# Exploring a minibinder for a CULT domain-containing protein

The target is a CULT domain-containing protein from Desulfocurvibacter africanus.

Target sequence: MVRLFGSLDTNARFSAHSECPLLRGAEECKSDWQAPAANAESIEDRKPRFLLCKTCLHRVTAENARTEVQGKHVHVFCNPYGLVFEIGCFGAAPGCAPLGLPSLEFTWFPGYEWQVGVCRGCRAHLGWRYIAVHGGEFYGLILANLVGE

Starting minibinder: QPVFRMTLEEFREFLRREPGLFRVYLRVIGIRLESGRTVEEAIDELSDEELQVMKQAIRIFPWRRARRQ

Here is the predicted structure of the unmutated complex.
Amino acid sequence: MVRLFGSLDTNARFSAHSECPLLRGAEECKSDWQAPAANAESIEDRKPRFLLCKTCLHRVTAENARTEVQGKHVHVFCNPYGLVFEIGCFGAAPGCAPLGLPSLEFTWFPGYEWQVGVCRGCRAHLGWRYIAVHGGEFYGLILANLVGE
Amino acid sequence: QPVFRMTLEEFREFLRREPGLFRVYLRVIGIRLESGRTVEEAIDELSDEELQVMKQAIRIFPWRRARRQ
């Protein structure tokens, strides 16, 4: 079965770059994802199950980062190209790097700016980072581009 | 008509009707137009290669659903 959304894995990358410094390291910011504390032995008995980039198996997020936005975890949207995305909402995705500047235009989540999100390991398109105007963020990740473990 | 079905000239005309898509493209790649240059002028000057790159970039853009639920 062909993935609808994996076709951007290599290079929707834009060569017209007088400049892309924002994509390179500008976002070494604050990952909101917190590693589980190395606390008690009970934590090791319930270690989080990771979700990996389907293309390169880089760790992107974890099952325990799933969250709901607008009352549900899974949302289905169509874009202007004609692609349909089934995305899951995650409170943190340390393996997903945002690209470019945030934009409100065409956002699927009113009140949230978006940035394209790509795998930190291979730059495959994974979805979008959403940033609330008043603070707060989540990641809308294309579920077909993730695999468990 | 969805963008994947458009020829390059149909896509250029589509960008003229929807210049917001061109603005989004610039934000995704982190580029700003020079002062005094309009979006329309920039669209008219795109080469076929640049149009094709942008057409493929549309694959990763959201588009607000017209009908929520």

All structures and binding effects here are computer predictions, not laboratory measurements.

## Trial 1: F4D and A57K

The starting design is the first template, the running best that each trial modifies. Its loop residue F4 packs against target Y81 and shares a backbone hydrogen bond with it, while A57, in helix 4, has no steady contact. Do F4D and A57K hurt or help predicted binding?

Result: They hurt badly. D4 still meets Y81, but the binder shifts, and its positions 3 and 4 lose their backbone bonds to target P80 and Y81. K57 only grazes the target. A charged aspartate may be a poor neighbor for the tyrosine ring.

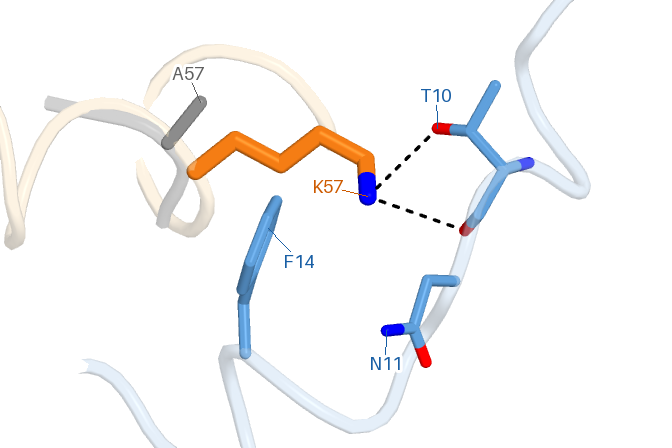
A57K near target T10, N11 and F14, with the old side chain gray, the new one orange and target residues blue. Dashes in these pictures mark polar contacts in a single prediction; the discussion ignores those that don't recur across predictions.

## Trial 2: R27P and I31F

Binder R27, in helix 2, packs on target L101 and S103 and hydrogen-bonds to the backbone of L101 and P102. I31, in a strand, has no steady contact. Briefly, what do R27P and I31F do to predicted binding?

Result: They impair it severely, leaving no reliable pose. Proline lacks a backbone NH and tends to disrupt helices, making it a plausible culprit.

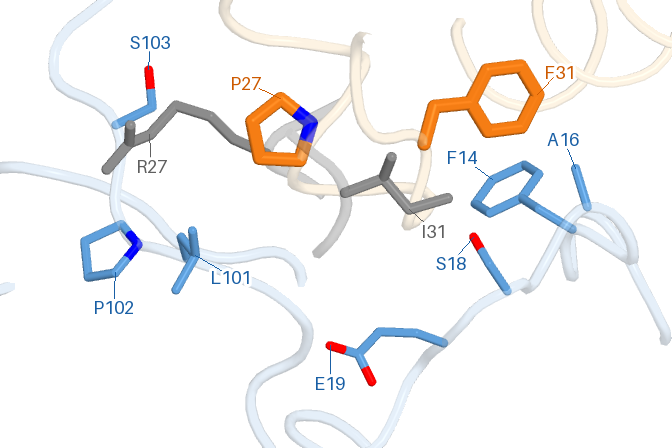
R27P and I31F overlaid on the template pose, near target F14, A16 and L101 to S103.

## Trial 3: R59F and I60V

In binder helix 4, R59 lies against target Y81 and L83, and I60 against L8, V116 and H125. Their backbones hydrogen-bond to target N79 and W128, respectively. Do R59F and I60V improve or worsen modelled binding?

Result: They worsen it greatly, and the binder's placement becomes uncertain. Valine may underfill the hydrophobic site, or a rigid ring may fit poorly where arginine's flexible chain lay.

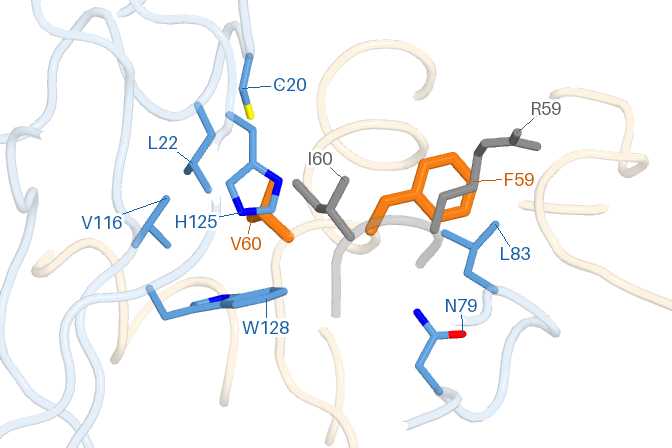
R59F and I60V with target N79, L83, V116, H125 and W128.

## Trial 4: R59N and W63Y

R59N shortens the binder side chain lying on target Y81 and L83. W63Y replaces a loop tryptophan that covers target N79 and P80 and bonds through its backbone to W108. Is this variant expected to keep, gain or lose binding?

Result: It is likely to lose a great deal, and no dependable pose emerges. Both replacements remove nonpolar surface, which may matter here.

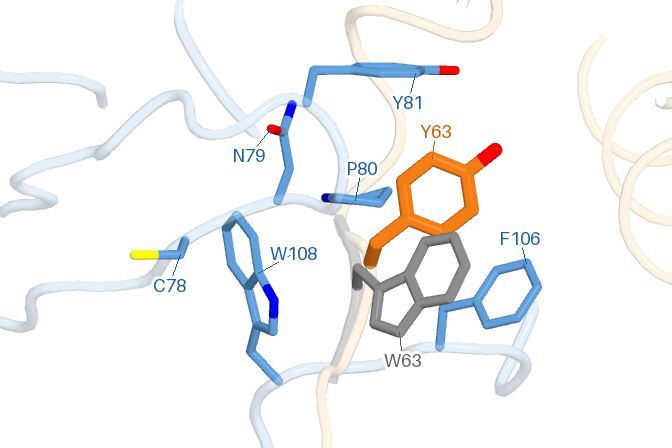
W63Y beside target N79, P80, F106 and W108.

## Trial 5: R27I and I60L

Assume R27I replaces the binder's arginine along target L101 to S103, and I60L reshapes the side chain against target L8, V116 and H125. Is binding predicted to drop?

Result: Yes, it is predicted to drop. I27 only brushes the target loop and makes none of arginine's hydrogen bonds. L60 keeps H125 and the W128 bond but trades L8 and V116 for F14. Either loss could contribute.

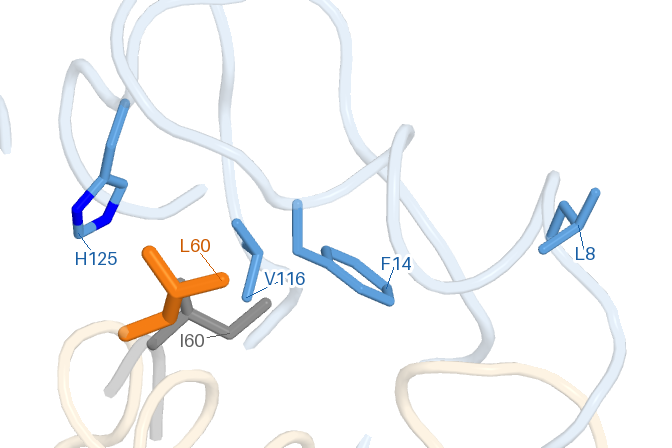
I60L among target L8, F14, V116 and H125.

## Trial 6: V24A and V28L

In binder helix 2, V24 touches target E105, F106 and W114, and V28 also touches W114. Do the smaller V24A and the larger V28L together hurt or help predicted binding?

Result: They help, and this variant becomes the template. A24 retains E105 and W114, while L28 reaches target V116. As the pose shifts, binder R23 packs on target E105 and binder F61 on W114, though binder R64 loses its backbone bond to F106. Redistributing bulk may seat the helix better, and both residues favor helices more than valine does.

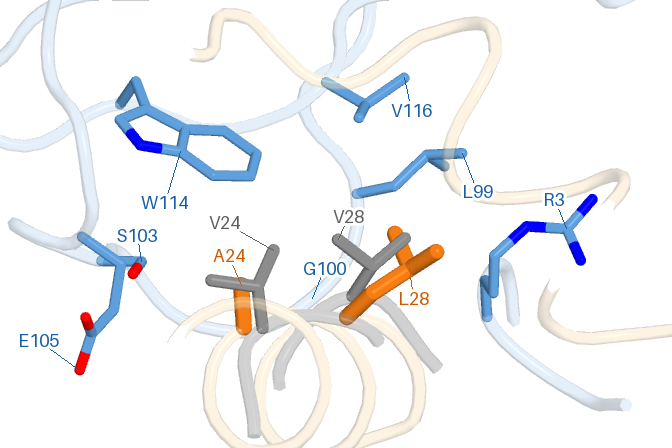
V24A and V28L near target L99, E105, W114 and V116.

## Trial 7: F4W and W63Y

In the new template, binder F4 rests on target Y81, and binder W63 on N79, P80 and F106. What do the aromatic swaps F4W and W63Y mean for predicted binding?

Result: They impair it. Both rings keep their partners, and backbone bonds form from W4 to target Y81 and from Y63 to W108. The contacts do not explain the decline.

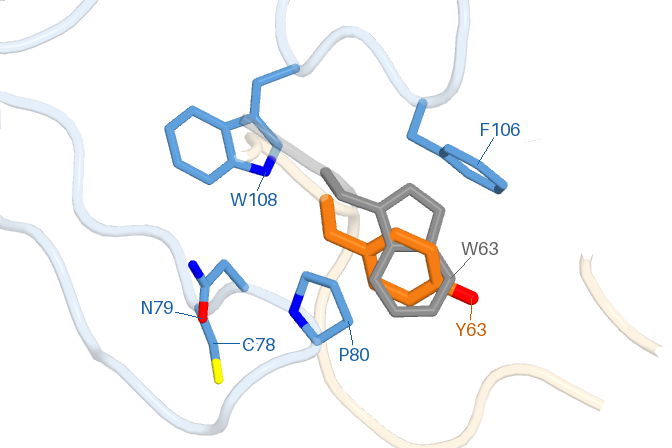
W63Y with target N79, P80, F106 and W108.

## Trial 8: I29Y, V53G and R64E

Binder I29 in helix 2 and V53 in helix 4 have no steady target contact, and loop residue R64 only skims the region around target F106. Do I29Y, V53G and R64E improve or worsen modelled binding?

Result: They worsen it. Y29 grazes target T10, G53 has no lasting partner, and in a shifted pose binder W63 and E64 gain backbone bonds to F106. The cost may lie within the binder, since glycine tends to destabilize helices.

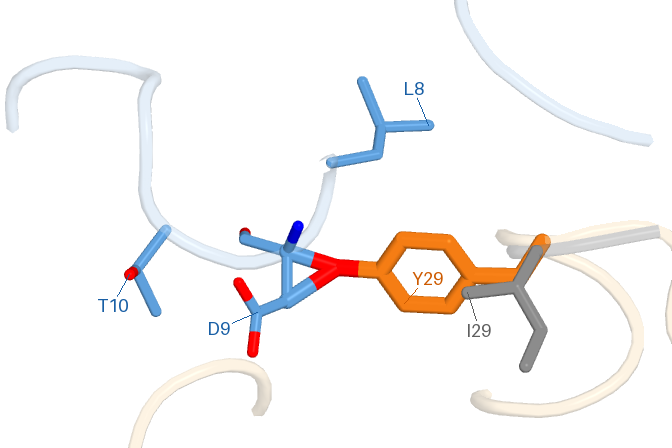
I29Y near target L8, D9 and T10.

## Trial 9: R27Y and P62R

R27Y puts a ring where the binder's arginine follows target L101 to S103. P62R replaces a loop proline nestled against target W108, W114 and W128. Should this variant keep, gain or lose binding?

Result: It is predicted to lose heavily, with no trustworthy pose. A compact proline suits a cluster of tryptophans, and a long, charged arginine may not fit, though R27Y could also be responsible.

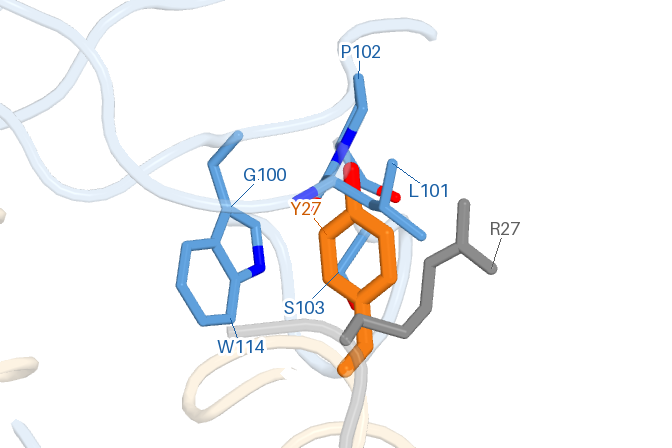
R27Y overlaid on the template pose, beside target L101 to S103 and W114.

## Trial 10: R23K, R27E and I58Y

Binder R23, in helix 2, forms a salt bridge with target E105, and R27 holds the L101 to S103 loop. Binder I58, in helix 4, packs on target Y81. With R23K, R27E and I58Y in place, is binding predicted to drop?

Result: Yes, sharply. K23 preserves the salt bridge. E27 keeps the backbone bond to L101 and adds one to S103, but loses the P102 bond and the packing on L101. Y58 hardly reaches Y81. Weaker packing at both sites may explain the fall.

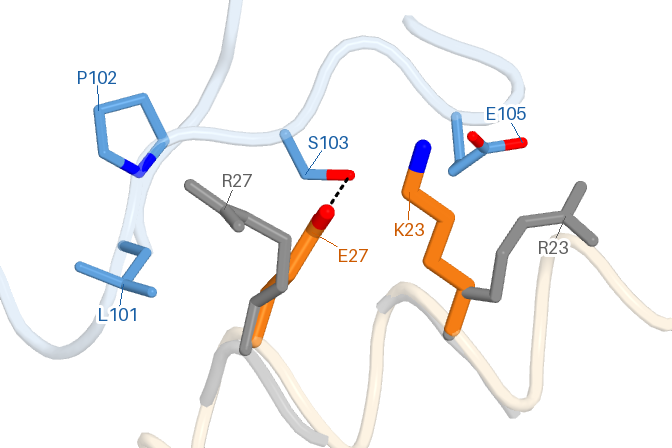
R23K and R27E with target L101 to S103 and E105.

## Trial 11: V3L, R27M and R64F

Binder loop residue V3 leans on target Y81, R27 bonds to L101 and P102, and R64 lightly touches F106. Do V3L, R27M and R64F hurt or help predicted binding?

Result: They hurt considerably. L3 loses its contact, and M27 retains everything except the P102 bond. F64 settles on target F77 and N79, the pose shifts, and binder F61 loses its backbone bond to N79. The new ring may pull that loop out of position.

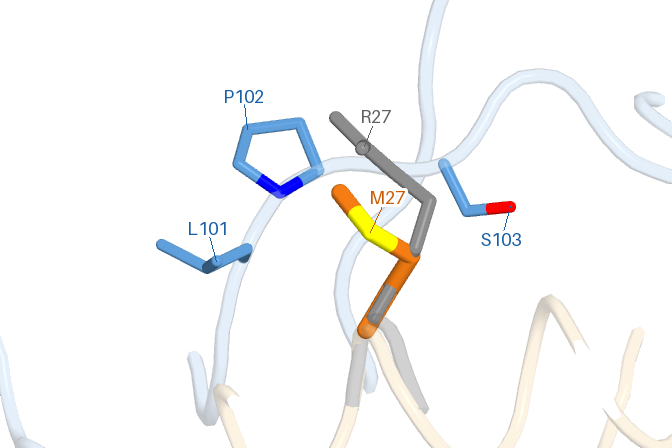
R27M alongside target L101, P102 and S103.

## Trial 12: R27K and I60N

R27K keeps the binder's positive charge beside target L101 to S103. I60N makes the side chain against target V116 and H125 polar. What is the predicted effect on binding?

Result: They impair it. K27 reproduces arginine's contacts. N60 hydrogen-bonds to H125 and touches target F14 but leaves V116. This hints that a polar bond cannot make up for lost hydrophobic packing, although lysine is not cleared.

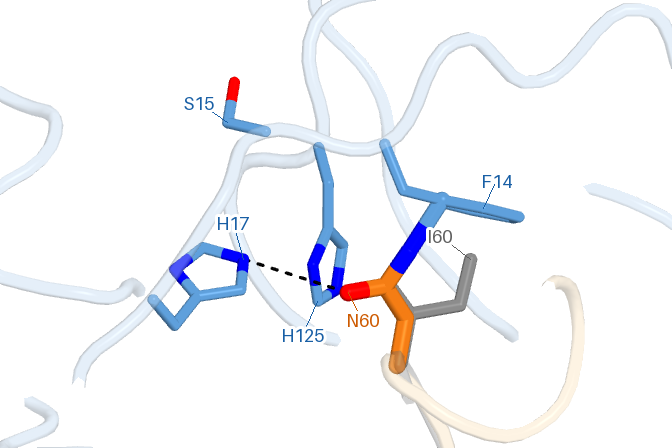
I60N near target F14, S15, H17 and H125.

## Trial 13: I29T, I58A and W63Y

Binder I29 has no steady partner, I58 packs on target Y81, and W63 covers N79, P80 and F106. Do I29T, I58A and W63Y improve or worsen modelled binding?

Result: Neither; the change looks neutral, and the template stays. T29 brushes target L8 and L22, while A58 and Y63 keep the old packing. Backbone bonds form from binder positions 58, 63 and 64 to target N79, W108 and F106, respectively. Tyrosine seems tolerable at 63, so the losses in trials 4 and 7 may owe more to R59N and F4W.

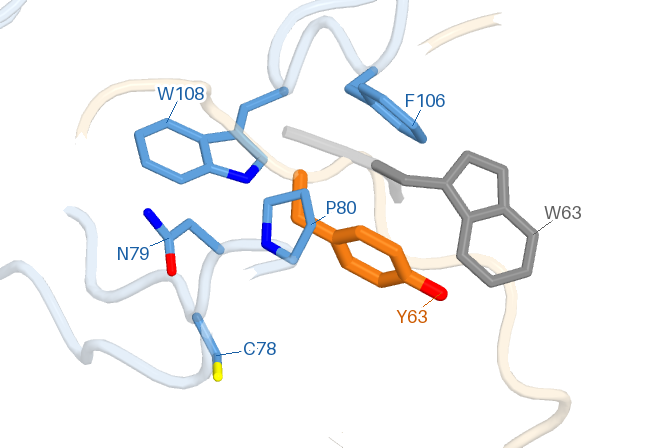
W63Y against target N79, P80, F106 and W108.

## Trial 14: I60H and W63R

I60H puts a polar ring at the binder's contact with target V116 and H125. W63R puts a charge at its contact with N79, P80 and F106. Is the variant expected to keep, gain or lose binding?

Result: A large loss is likely, and the pose is unresolved. Both sites probably prefer more hydrophobic side chains.

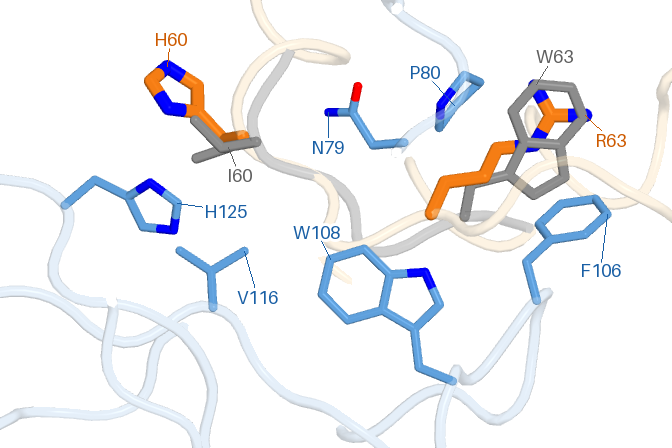
I60H and W63R overlaid on the template pose, near target P80, F106, V116 and H125.

## Trial 15: R59F, I60T and F61K

Binder R59 lies on target Y81 and L83, I60 on V116 and H125, and loop residue F61 on W114. Their backbones bond to target N79 or W128. Suppose R59F, I60T and F61K are introduced: is binding predicted to drop?

Result: Yes, steeply, with no credible pose. Changing this whole stretch may disturb both its packing and its backbone bonds.

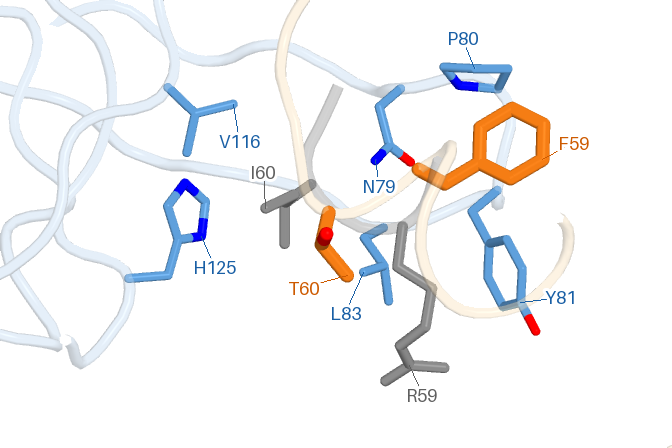
R59F and I60T overlaid on the template pose, near target Y81, L83, V116 and H125.

## Trial 16: E18D, F61L and R64N

Binder loop residues E18 and R64 only graze target F106, while F61 packs on W114 and bonds through its backbone to N79. Do E18D, F61L and R64N hurt or help predicted binding?

Result: They hurt. The pose shifts, yet D18 and L61 keep the same partners, and N64 gains packing and a backbone bond with F106. These contacts offer no clear explanation.

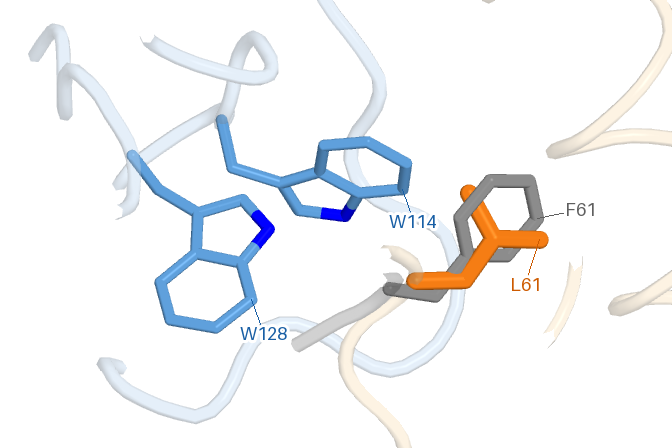
F61L beside target W114 and W128.

## Trial 17: I29R, I31L and S47T

Binder I29 in helix 2, I31 in the following strand and S47 in a loop all lack steady target contacts. What do I29R, I31L and S47T do to predicted binding?

Result: They improve it, and this variant becomes the template. R29 packs on target F5 and forms a salt bridge with D9, L31 packs on L8 and F14, and T47 stays unengaged. The pose shifts, bringing binder F22 and L26 onto F14, while binder Y25 hydrogen-bonds to the backbone of target L4. The gain probably comes from this wider interface, which pairs opposite charges and covers hydrophobic surface, though no replacement is tested alone.

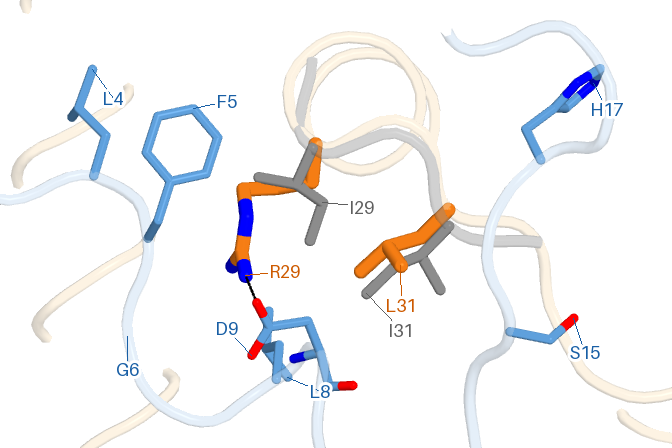
I29R and I31L near target L4, F5, L8 and D9.

## Trial 18: F22V and Q56I

Binder F22, in helix 2, now packs on target F14, and Q56, in helix 4, on target V2. Do F22V and Q56I improve or worsen modelled binding?

Result: They worsen it. Neither new side chain holds a contact, and binder V3 and F4 lose their backbone bonds to the target's P80 and Y81 segment. Binder L21 and F61 gain packing on P80, evidently without compensating. The shorter, branched replacements may lack the necessary reach.

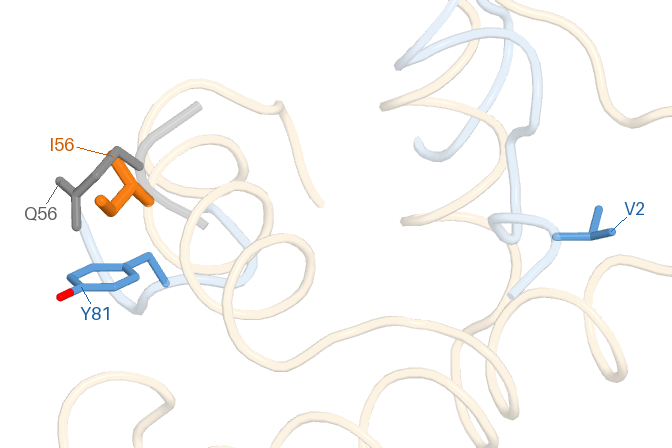
Q56I with target V2 and Y81.

## Trial 19: P2R, R29S and W63F

Binder loop residue P2 skims target P80 to G82, and R29 engages F5 and D9. Binder W63 covers target N79, P80 and F106, with a backbone bond to W108. With P2R, R29S and W63F, is binding expected to hold, rise or fall?

Result: It is likely to fall. R2 only grazes P80, S29 loses both partners, and F63 gives up N79 and W108. Binder V3 also loses its backbone bonds. The missing salt bridge is one plausible cause among several.

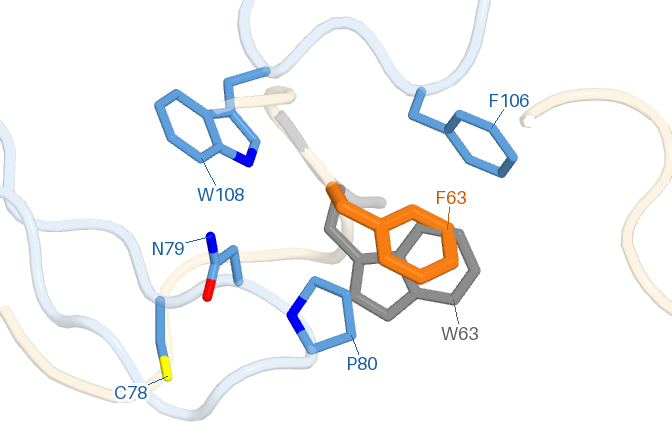
W63F near target N79, P80, F106 and W108.

## The best design

The best design comes from trial 17 and carries V24A, V28L, I29R, I31L and S47T. Its predicted binding is far better than the starting design's, and its interface is modelled with confidence.

Final sequence: QPVFRMTLEEFREFLRREPGLFRAYLRLRGLRLESGRTVEEAIDELTDEELQVMKQAIRIFPWRRARRQ

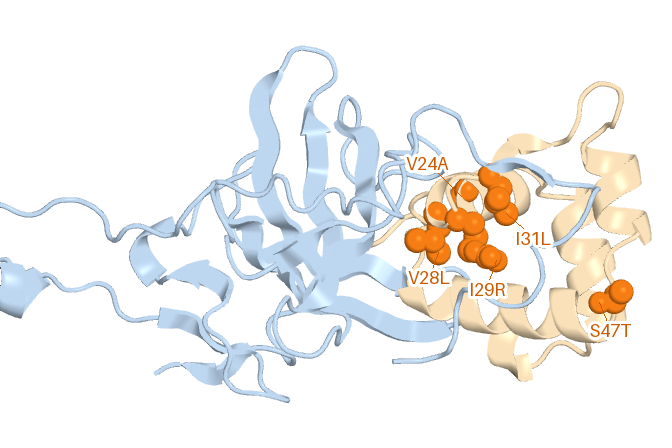
The final complex, with the target pale blue, the binder pale orange and side chains that differ from the start as orange spheres.

## What this target wants

The predictions favor a binder anchored by positions 58 to 63, whose backbone bonds to target N79, W108 and W128. They favor a long, flexible R59 over target Y81 and L83, a hydrophobic I60 against V116 and H125, and F61 and a compact P62 among the target's tryptophans. Position 63 appears to need a large aromatic over P80 and F106. Binder V3 and F4 add packing and backbone bonds around target Y81.

In helix 2, the favored pattern is a small A24 by target W114 and a longer L28 reaching L99 and V116. Positive charges at 23 and 29 meet target E105 and D9, and R27 follows the L101 to S103 loop. Hydrophobic F22, L26 and L31 gather on target F14, and the binder's backbone from G30 to E34 pairs with the target's between R13 and H17.

Because replacements always came in groups, individual effects remain inferences. With that caveat, the predictions favor avoiding proline or glycine within helices, polar residues at 60 and charges at 61 to 63. They also favor leaving binder R27 and R59 alone, since every variant that replaces either fares worse.